# A nanobody against an N-acetyltransferase domain-containing protein

The target is an N-acetyltransferase domain-containing protein: MEIKLYEKQYFDQLCVVMDMARMQELKSENLEPVFVALKEAPYLEYFLSCKIYVAIKKGRLVGFIGFKPGKIEFIYIDPNEQNKGIATKLMEKVITELQRPIRLEVFTNNEQAKALYEKFGFQTIETIIENWSDEYPVKFSQDTMELR

The starting nanobody, numbered sequentially like the target, is: DVQLVESGGGLVQPGGSLRLSCAASGFTSSIMMMGWFRQAPGKEREFIGAIRTGGGTTYYAISERGRFTISRDNSKNTLYLQMNSLRPEDTAVYYCAAITYYIFEGDSERAYNYWGQGTLVTVSS

Predicted complex (target, then binder):
């Protein structure tokens, strides 16, 4: 398995992994109705403005992590490749590159992701409960976690 | 037509106060975040602060904490920036901006997909 910088040639594979993994994440919060495919998302330009490492396994993209100074913005693993240490290796790559403190956001109830971040030394510093939006007033809970 | 229209800019003396408004109209997608930015002559645009529409949570650039307050009206179509204890360094064009997708923090201008034309604030004797 190779970890390398994102390149445009990986875009279609990245979208497939993002869409599957994001749907899995939203289901854990009963937020499936807010799902938008990455190719059609209004946040696509912002998403691609992050620095991104991809995990490649036998020519296939199996996961990726996106970040900016002081913050990990997203990490997604192909649901069929989870629990194989891919997220750990992506986190190791990024944590050695970023200056401390490092922050991330995670749904409060995403126990699997939080367990991973805690193994790296991240600690919850804030929890919020909010409506998704004025037009979709479904409550969700999100933690900010910090690695000092 | 989707529009963000800032108003309330003008000339104010040092130590004075000013309230900027931003009226949002024509949006067919939910606005999830609204924010204020400013750009002083010859400088890069800088983040002032933002408010999440779903819960009203605000956050501010560290440098602006304490003097500036962001709020929304009850209709939630108008964003405000209350600026107190104004200084000549606050002279800038002030921009309203919006995000129509979920993001937790809106401190990056690249995250904003809608922008107003700006309103000029001049702080001078």
């Amino acid at each position: 398995m190779e970890i390398k910088l994102y390149e445009k040639q990986y875009f279609d594979q990245l979208c497939v992994v993002m869409d599957m993994a994001r749907m899995q994440e939203l289901k854990s919060e009963n937020l499936e109705p807010v799902f938008v495919a990455l190719k059609e998302a209004p946040y696509l330009e912002y998403f691609l403005s992050c620095k991104i490492y991809v995990a490649i396994k036998k020519g296939r993209l199996v996961g990726f992590i996106g970040f900016k100074p002081g913050k990990i913005e997203f990490i997604y693993i192909d649901p069929n490749e989870q629990n194989k240490g891919i997220a750990t290796k992506l986190m190791e790559k990024v944590i050695t590159e970023l200056q401390r403190p490092i922050r991330l956001e995670v749904f409060t109830n995403n126990e699997q992701a939080k367990a991973l971040y805690e193994k790296f030394g991240f600690q919850t510093i804030e929890t919020i409960i909010e409506n998704w939006s004025d037009e979709y007033p479904v409550k969700f809970s999100q933690d900010t976690m910090e690695l000092r | 037509d989707v529009q963000l229209v800032e108003s309330g800019g003008g000339l104010v003396q040092p130590g004075g106060s000013l309230r900027l408004s931003c009226a949002a109209s024509g949006f067919t997608s939910s606005i999830m975040m609204m924010g204020w930015f400013r750009q002083a002559p010859g400088k890069e645009r800088e983040f002032i602060g933002a408010i999440r529409t779903g819960g009203g949570t605000t956050y501010y650039a560290i440098s602006e904490r304490g003097r500036f307050t962001i709020s929304r009206d009850n209709s939630k179509n108008t964003l405000y920036l209350q600026m107190n204890s104004l200084r000549p360094e606050d002279t800038a064009v002030y921009y309203c901006a919006a995000i129509t997708y979920y993001i937790f923090e809106g401190d990056s201008e690249r995250a904003y997909n809608y922008w107003g034309q700006g309103t000029l604030v001049t702080v001078s004797s």

All structures and binding changes here are computed predictions, not measurements.

## CDR3 and the neighbouring loops

With Y101V+Y102I, the binder is expected to bind far less tightly than the starting design, our initial baseline. In that design, binder Tyr101 rests against target Pro42 and Tyr43, while binder Tyr102 lies against target Trp132, Phe140 and Gln142 and hydrogen-bonds to the glutamine. The variant cannot be placed reliably on the target. Short branched side chains probably cannot cover the same surface as the rings, though the paired edits hide which loss matters more.

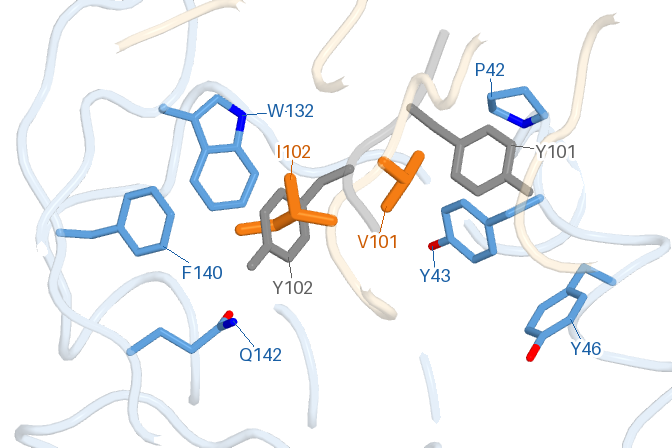
Y101V+Y102I, with old side chains in gray, new ones in orange, and target residues including Pro42, Tyr43, Trp132, Phe140 and Gln142 in blue. These views use one predicted model apiece and draw its polar contacts as dashes; the text follows the consensus of the predictions, so the two can differ.

For R52K+E105N, predicted affinity is about level, and the baseline stays. Binder Lys52 keeps the arginine's packing and salt bridge with target Glu130. Binder Glu105 pairs with target Lys71 but also sits near the target's own Glu105, whereas asparagine only grazes Lys71. Losing an attraction and a repulsion together may roughly cancel out.

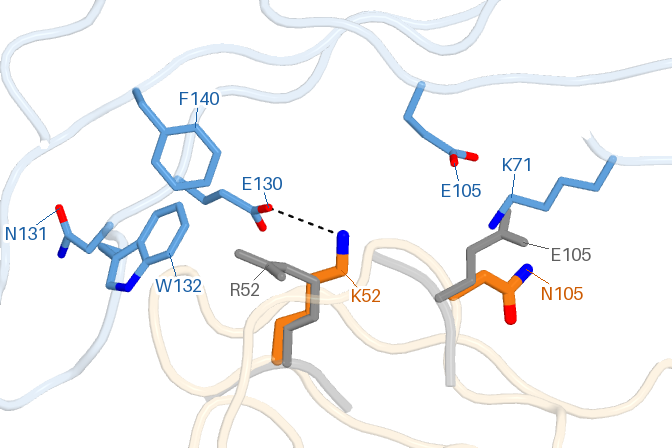
R52K+E105N, with target Lys71, Glu105 and Glu130.

By the model's reckoning, G54S+E105L is a weaker binder than the baseline and is set aside. Binder Gly54 lightly touches target Asn131, Ser133 and Asp134, and leucine at binder position 105 cannot keep the salt bridge to target Lys71. With no dependable structure for the variant, the contacts do not show which edit is responsible.

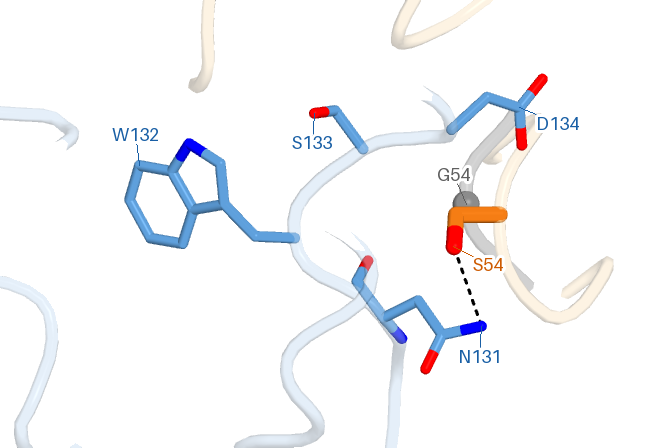
G54S, beside target Asn131, Trp132, Ser133 and Asp134.

The prediction classes M32L+T57N as roughly neutral for affinity, so neither edit is kept. Binder Leu32 lies against target Trp132 and Ser133 as methionine does, and binder Asn57 takes over threonine's hydrogen bond to target Glu130. Each replacement appears to do the old job. An added backbone hydrogen bond between binder Gly54 and target Asn131 brings no evident benefit.

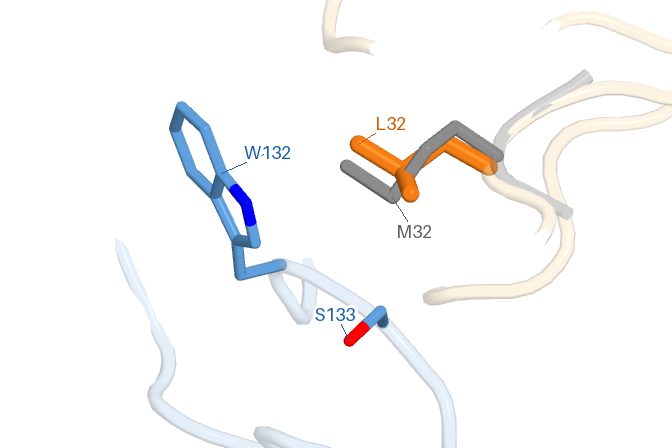
M32L, beside target Trp132 and Ser133.

With S30N+Y101L, the computed affinity falls, and the baseline is unchanged. The edits replace binder Ser30, which hydrogen-bonds to target Glu135, and the binder ring that meets target Pro42 and Tyr43. The new binding geometry is uncertain. Aromatic rings often stack well against proline, so leucine may be a poor substitute, but its effect is not isolated.

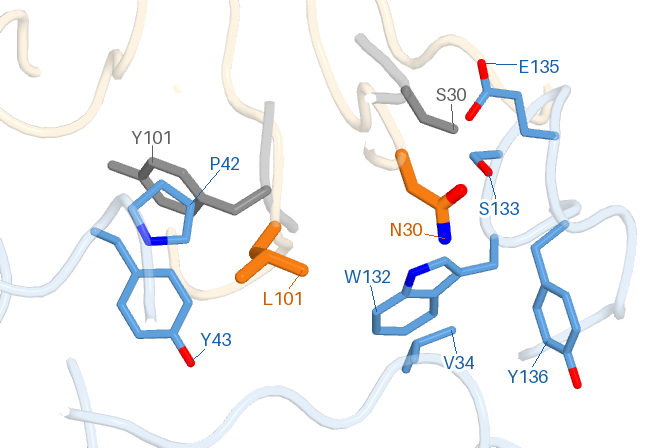
S30N+Y101L, with target Pro42, Tyr43 and Glu135.

## Around target Ile128 and Glu130

With Y102W, the binder is expected to bind about as tightly as before, and tyrosine stays. Binder Trp102 preserves the packing against target Trp132, Phe140 and Gln142 and the hydrogen bond to Gln142, and also reaches target Ile128 and Glu130. This suggests that the site accepts a large aromatic side chain with a hydrogen-bond donor, without rewarding extra ring area.

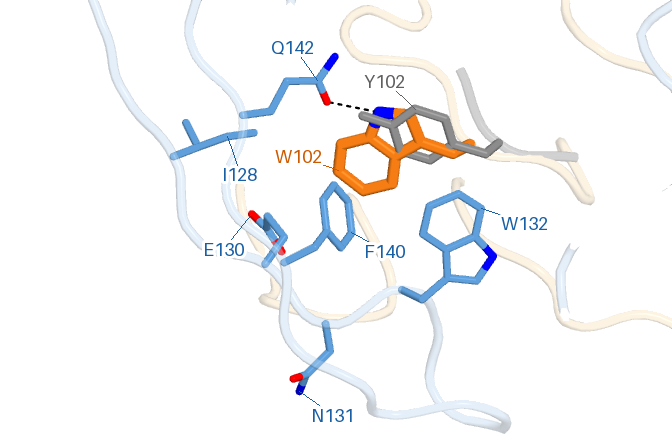
Y102W, among target Ile128, Glu130, Trp132, Phe140 and Gln142.

For R52H+S108V, predicted affinity is sharply down, and the pair is dropped. In the baseline, binder Arg52 forms a salt bridge with target Glu130, and binder Ser108 just brushes target Tyr46 and Lys68. The model finds no convincing placement for the variant. Histidine is shorter than arginine and mostly uncharged, so a lost salt bridge is plausible, although valine may contribute too.

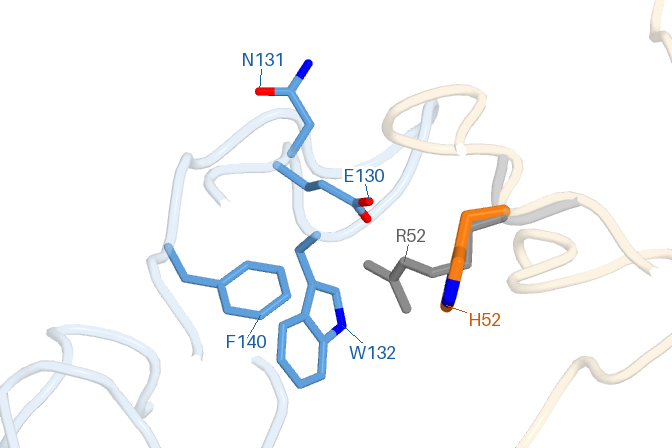
R52H, with the variant laid onto the earlier design's pose near target Glu130, Asn131 and Trp132.

By the model's reckoning, G54S+F104R is a far stronger binder, and it becomes the baseline. Binder Phe104 lies against target Glu105 and Ile128. Arginine keeps that packing while adding a salt bridge to target Glu126 and hydrogen bonds to target Gln142 and Thr144. Binder Ser54, like the glycine, only skims the target loop around Ser133.

Arginine is the likelier source of the gain, since its hydrocarbon stem can pack while its charged tip serves polar groups that phenylalanine cannot. Neither edit is tested alone, however. The gain comes despite the loss of binder Arg72's salt bridge to target Asp134.

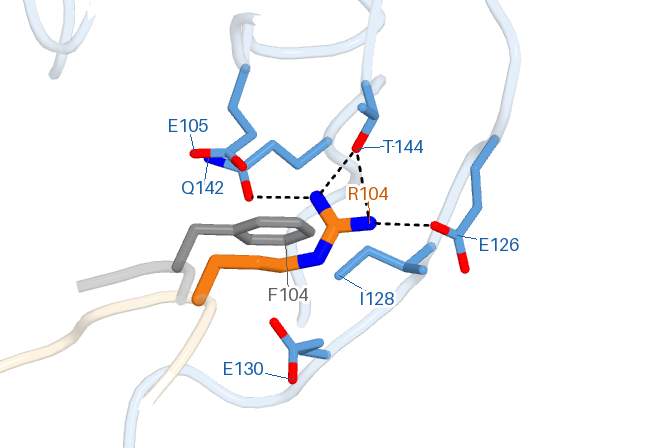
F104R, among target Glu105, Glu126, Ile128, Gln142 and Thr144.

The prediction classes T57R as affinity-enhancing, and the edit joins the baseline. After the preceding edits, binder Thr57 has no consistent target contact, whereas the longer arginine makes a salt bridge with target Glu130. Binder Arg52 also gains hydrogen bonds to the backbone of target Asn131 and Trp132. The added positive charge seems to suit this acidic patch and may help settle CDR2 against it.

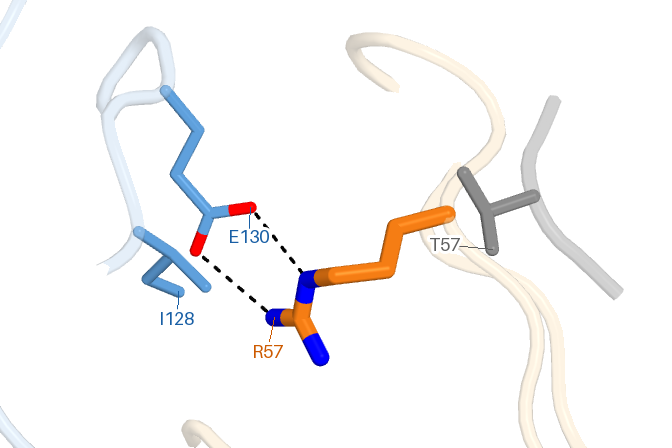
T57R, beside target Ile128 and Glu130.

## The contacts at target Ser49 and Glu135

With R110E, the modelled affinity stays about where it is, and the edit is not carried forward. Binder Arg110 rests against target Tyr46 and Ser49. Glutamate keeps the Tyr46 contact, gives up Ser49 and forms a salt bridge with target Lys68. The exchange appears even, so this position tolerates either charge.

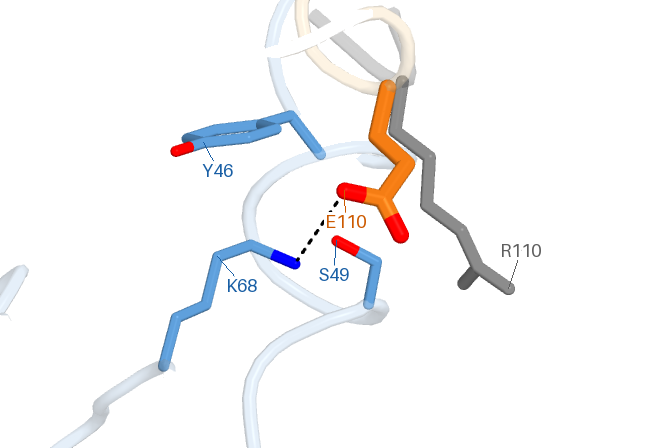
R110E, with target Tyr46, Ser49 and Lys68.

With S30H, the binder is expected to hold on about as tightly, and serine remains. Binder Ser30 hydrogen-bonds to target Glu135, which histidine hardly touches. That bond probably contributes little, as is common where water can replace a polar partner.

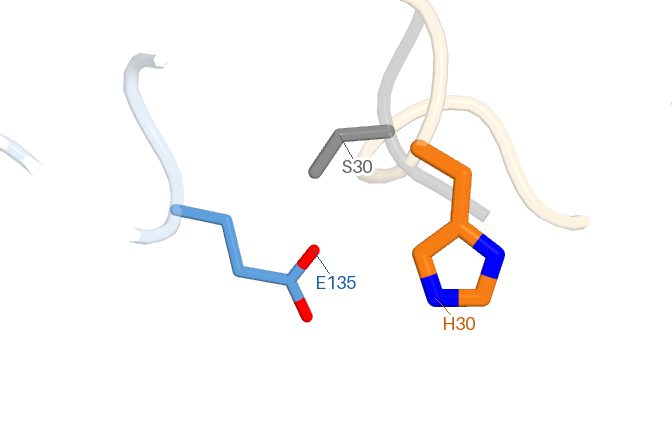
S30H, beside target Glu135.

## Binder position 102 and CDR2

For Y102R+R104L, predicted affinity is steeply down, so the baseline stands. Binder Arg102 still meets target Trp132 and Phe140 and forms a salt bridge with target Glu130, but loses tyrosine's hydrogen bond to target Gln142. Binder Leu104 lies against target Lys71 and Glu105, without arginine's links to target Glu126, Gln142 and Thr144. The binder also shifts on the target. Its new contacts apparently cannot replace the old polar network, though the cost cannot be divided between the edits.

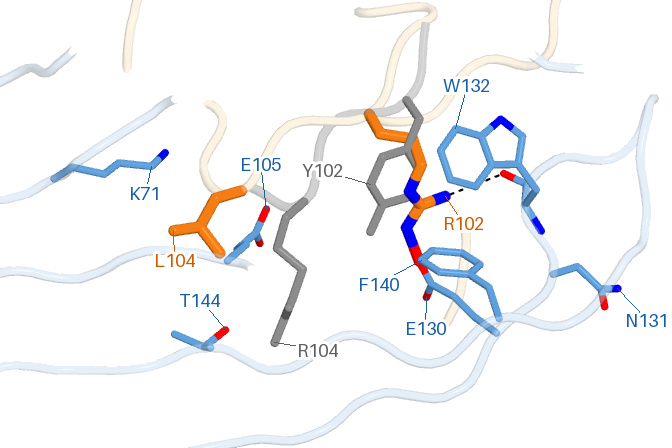
Y102R+R104L, with target Lys71, Glu105, Glu130, Trp132 and Phe140.

By the model's reckoning, S54D+Y102F is a far weaker binder and is discarded. In the current baseline, binder Ser54 sits against target Ser133 and Asp134 and hydrogen-bonds to the latter. Aspartate loses these contacts and brings a negative charge near target Glu130. Binder Phe102, lacking the hydroxyl, loses the hydrogen bonds to target Glu130 and Gln142, along with the packing against Trp132. Repulsion and the missing bonds could both contribute.

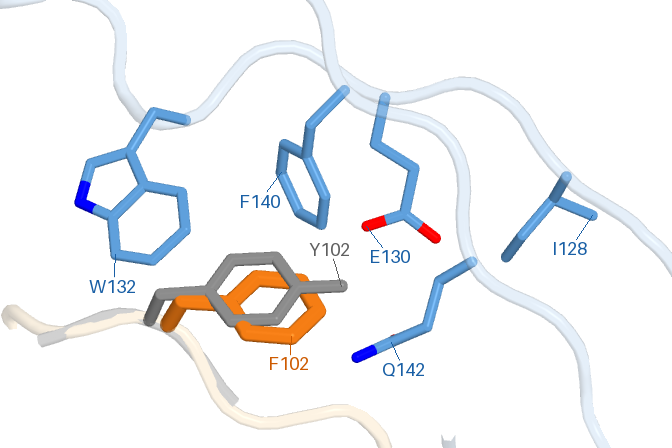
Y102F, among target Glu130, Trp132, Phe140 and Gln142.

The prediction classes Y102V as strongly affinity-reducing, and tyrosine is retained. Binder Val102 still touches target Trp132 and Phe140, but cannot hydrogen-bond to target Glu130 or Gln142. Binder Arg52 also loses its bonds to the target backbone. This single edit suggests that hydrophobic contact alone is insufficient at binder position 102. Reach and a well-placed donor, which tryptophan also offers, seem to matter.

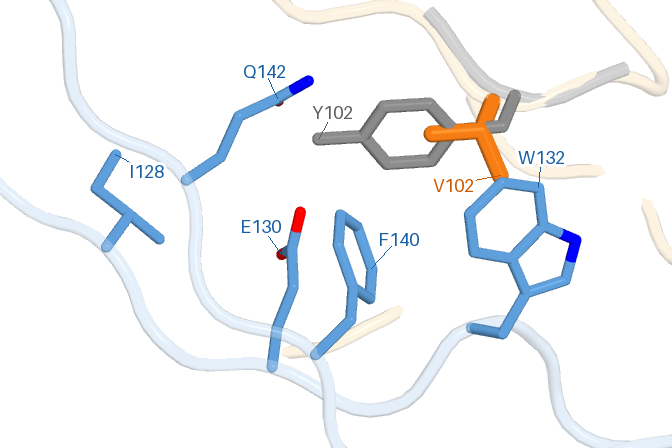
Y102V, with target Glu130, Trp132, Phe140 and Gln142.

With R52K, the computed affinity falls, so arginine stays. Binder Lys52 keeps the salt bridge to target Glu130 but loses the packing there and the hydrogen bonds to the backbone of target Asn131 and Trp132. Binder Arg57 loses its salt bridge as well.

Compare the neutral R52K+E105N variant, made before Arg52 has these backbone bonds. Arginine's broad, multi-donor tip may matter more once they form, although the accompanying E105N clouds the comparison.

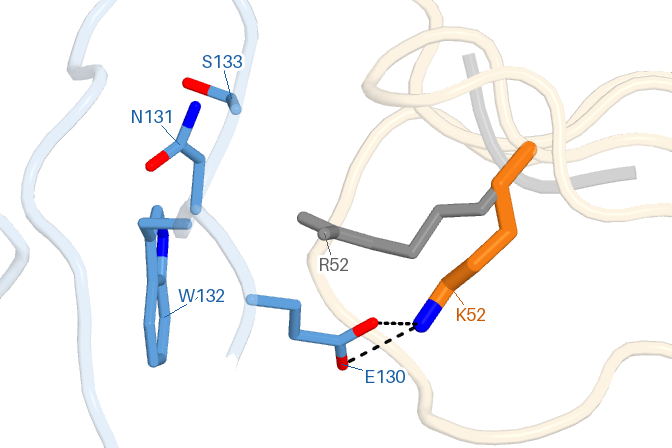
R52K, beside target Glu130, Asn131 and Trp132.

## CDR3 against target Tyr43, Tyr46 and Lys68

With M33T+S108D, the binder is expected to bind more tightly, and both edits enter the baseline. Binder Ser108 makes only glancing contact with target Tyr46 and Lys68, whereas aspartate rests against the ring and forms a salt bridge with the lysine. Binder Ile103 loses its own contact with that ring. Neither methionine nor threonine at binder position 33 consistently touches the target. The new charge pair is therefore the likelier explanation, but an indirect effect of M33T remains possible.

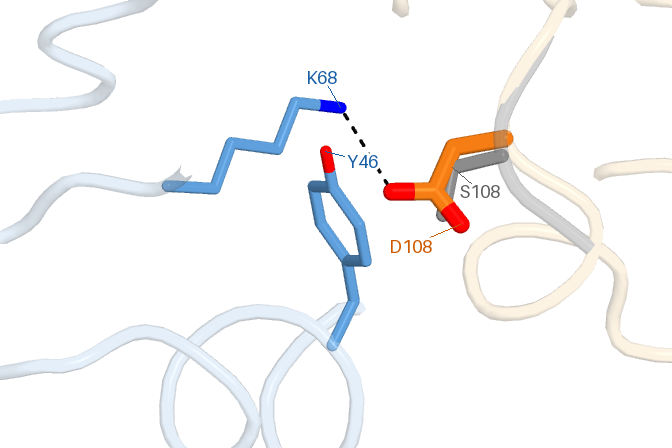
S108D, beside target Tyr46 and Lys68.

For D108L, predicted affinity is far down, and aspartate is kept. Binder Leu108 has no lasting target contact, so both the salt bridge to target Lys68 and the packing against target Tyr46 disappear. Binder Ile103 returns to that tyrosine without making up the loss. This variant isolates position 108 and supports the inference that a short acidic side chain suits it much better than a hydrophobic one.

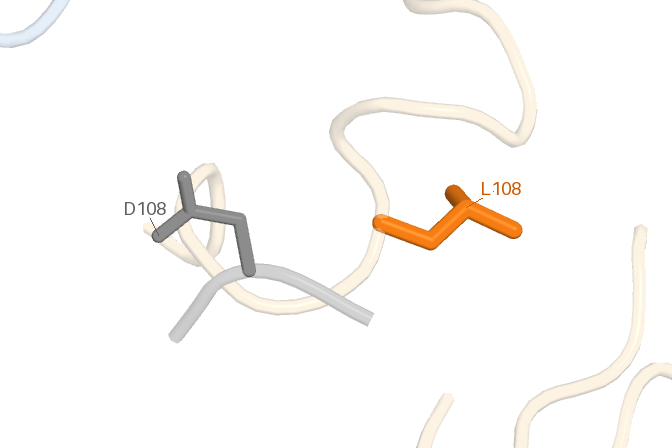
D108L, with the old binder laid onto the new pose and no target residue close enough to be drawn.

By the model's reckoning, Y101Q+Y102F is a far weaker binder than the baseline and is not kept. Glutamine removes the binder ring that lies against target Pro42 and Tyr43, and phenylalanine removes the hydroxyl suited to bonding with target Glu130 and Gln142. No trustworthy complex emerges, so the new contacts are unknown. The result agrees with the other variants in suggesting that these tyrosines matter, without separating their roles.

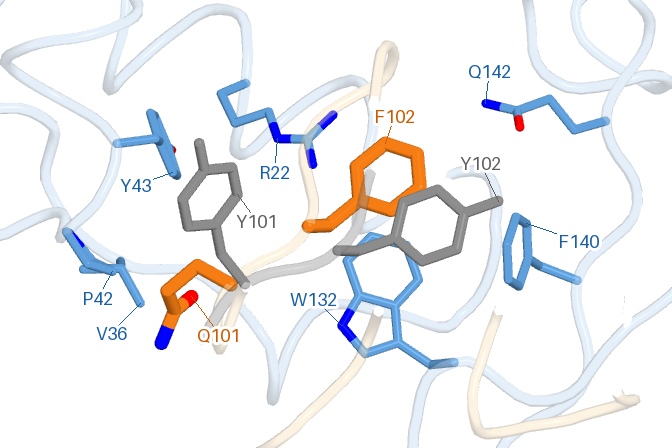
Y101Q+Y102F, with target Pro42, Tyr43, Trp132, Phe140 and Gln142.

## The whole interface

The best design in the series carries M33T+G54S+T57R+F104R+S108D. It is predicted to bind far more tightly than the starting nanobody, and its interface is modelled with confidence.

Its sequence is: DVQLVESGGGLVQPGGSLRLSCAASGFTSSIMTMGWFRQAPGKEREFIGAIRTSGGRTYYAISERGRFTISRDNSKNTLYLQMNSLRPEDTAVYYCAAITYYIREGDDERAYNYWGQGTLVTVSS

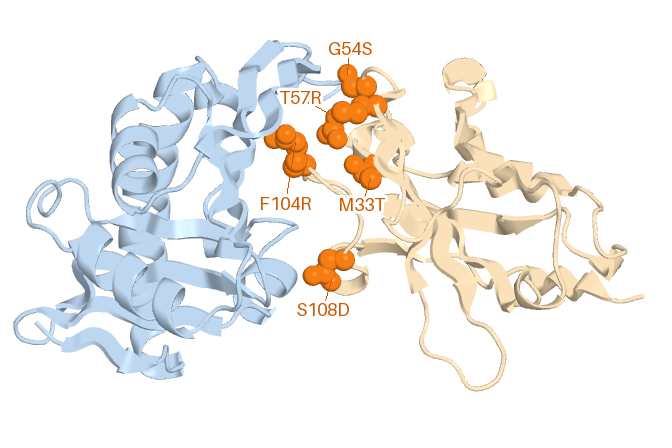
The whole final complex, with the target in pale blue, the binder in pale orange and the side chains that differ from the start as orange spheres.

The predictions favor an aromatic core in CDR3. Binder Tyr102 covers target Trp132 and Phe140 while hydrogen-bonding to target Glu130 and Gln142, and tryptophan is the only replacement tried that matches it. Binder Tyr101 covers target Pro42 and Tyr43, although the case for its ring rests on paired edits.

Around that core, they favor charges matched to the local surface: arginine at binder positions 52 and 57 for target Glu130, arginine at binder position 104 for target Glu126 and its polar neighbours, and aspartate at binder position 108 for target Lys68. A small, neutral serine fits binder position 54, beside target Asp134. Binder positions 30, 32 and 110 appear more forgiving.

The predictions weigh against valine at binder position 102, leucine at 108, and lysine at 52 once arginine there bonds to the target backbone. Less directly, the paired edits warn against removing the Tyr102 hydroxyl, putting a negative charge at binder position 54, or giving binder position 104 a purely hydrophobic side chain.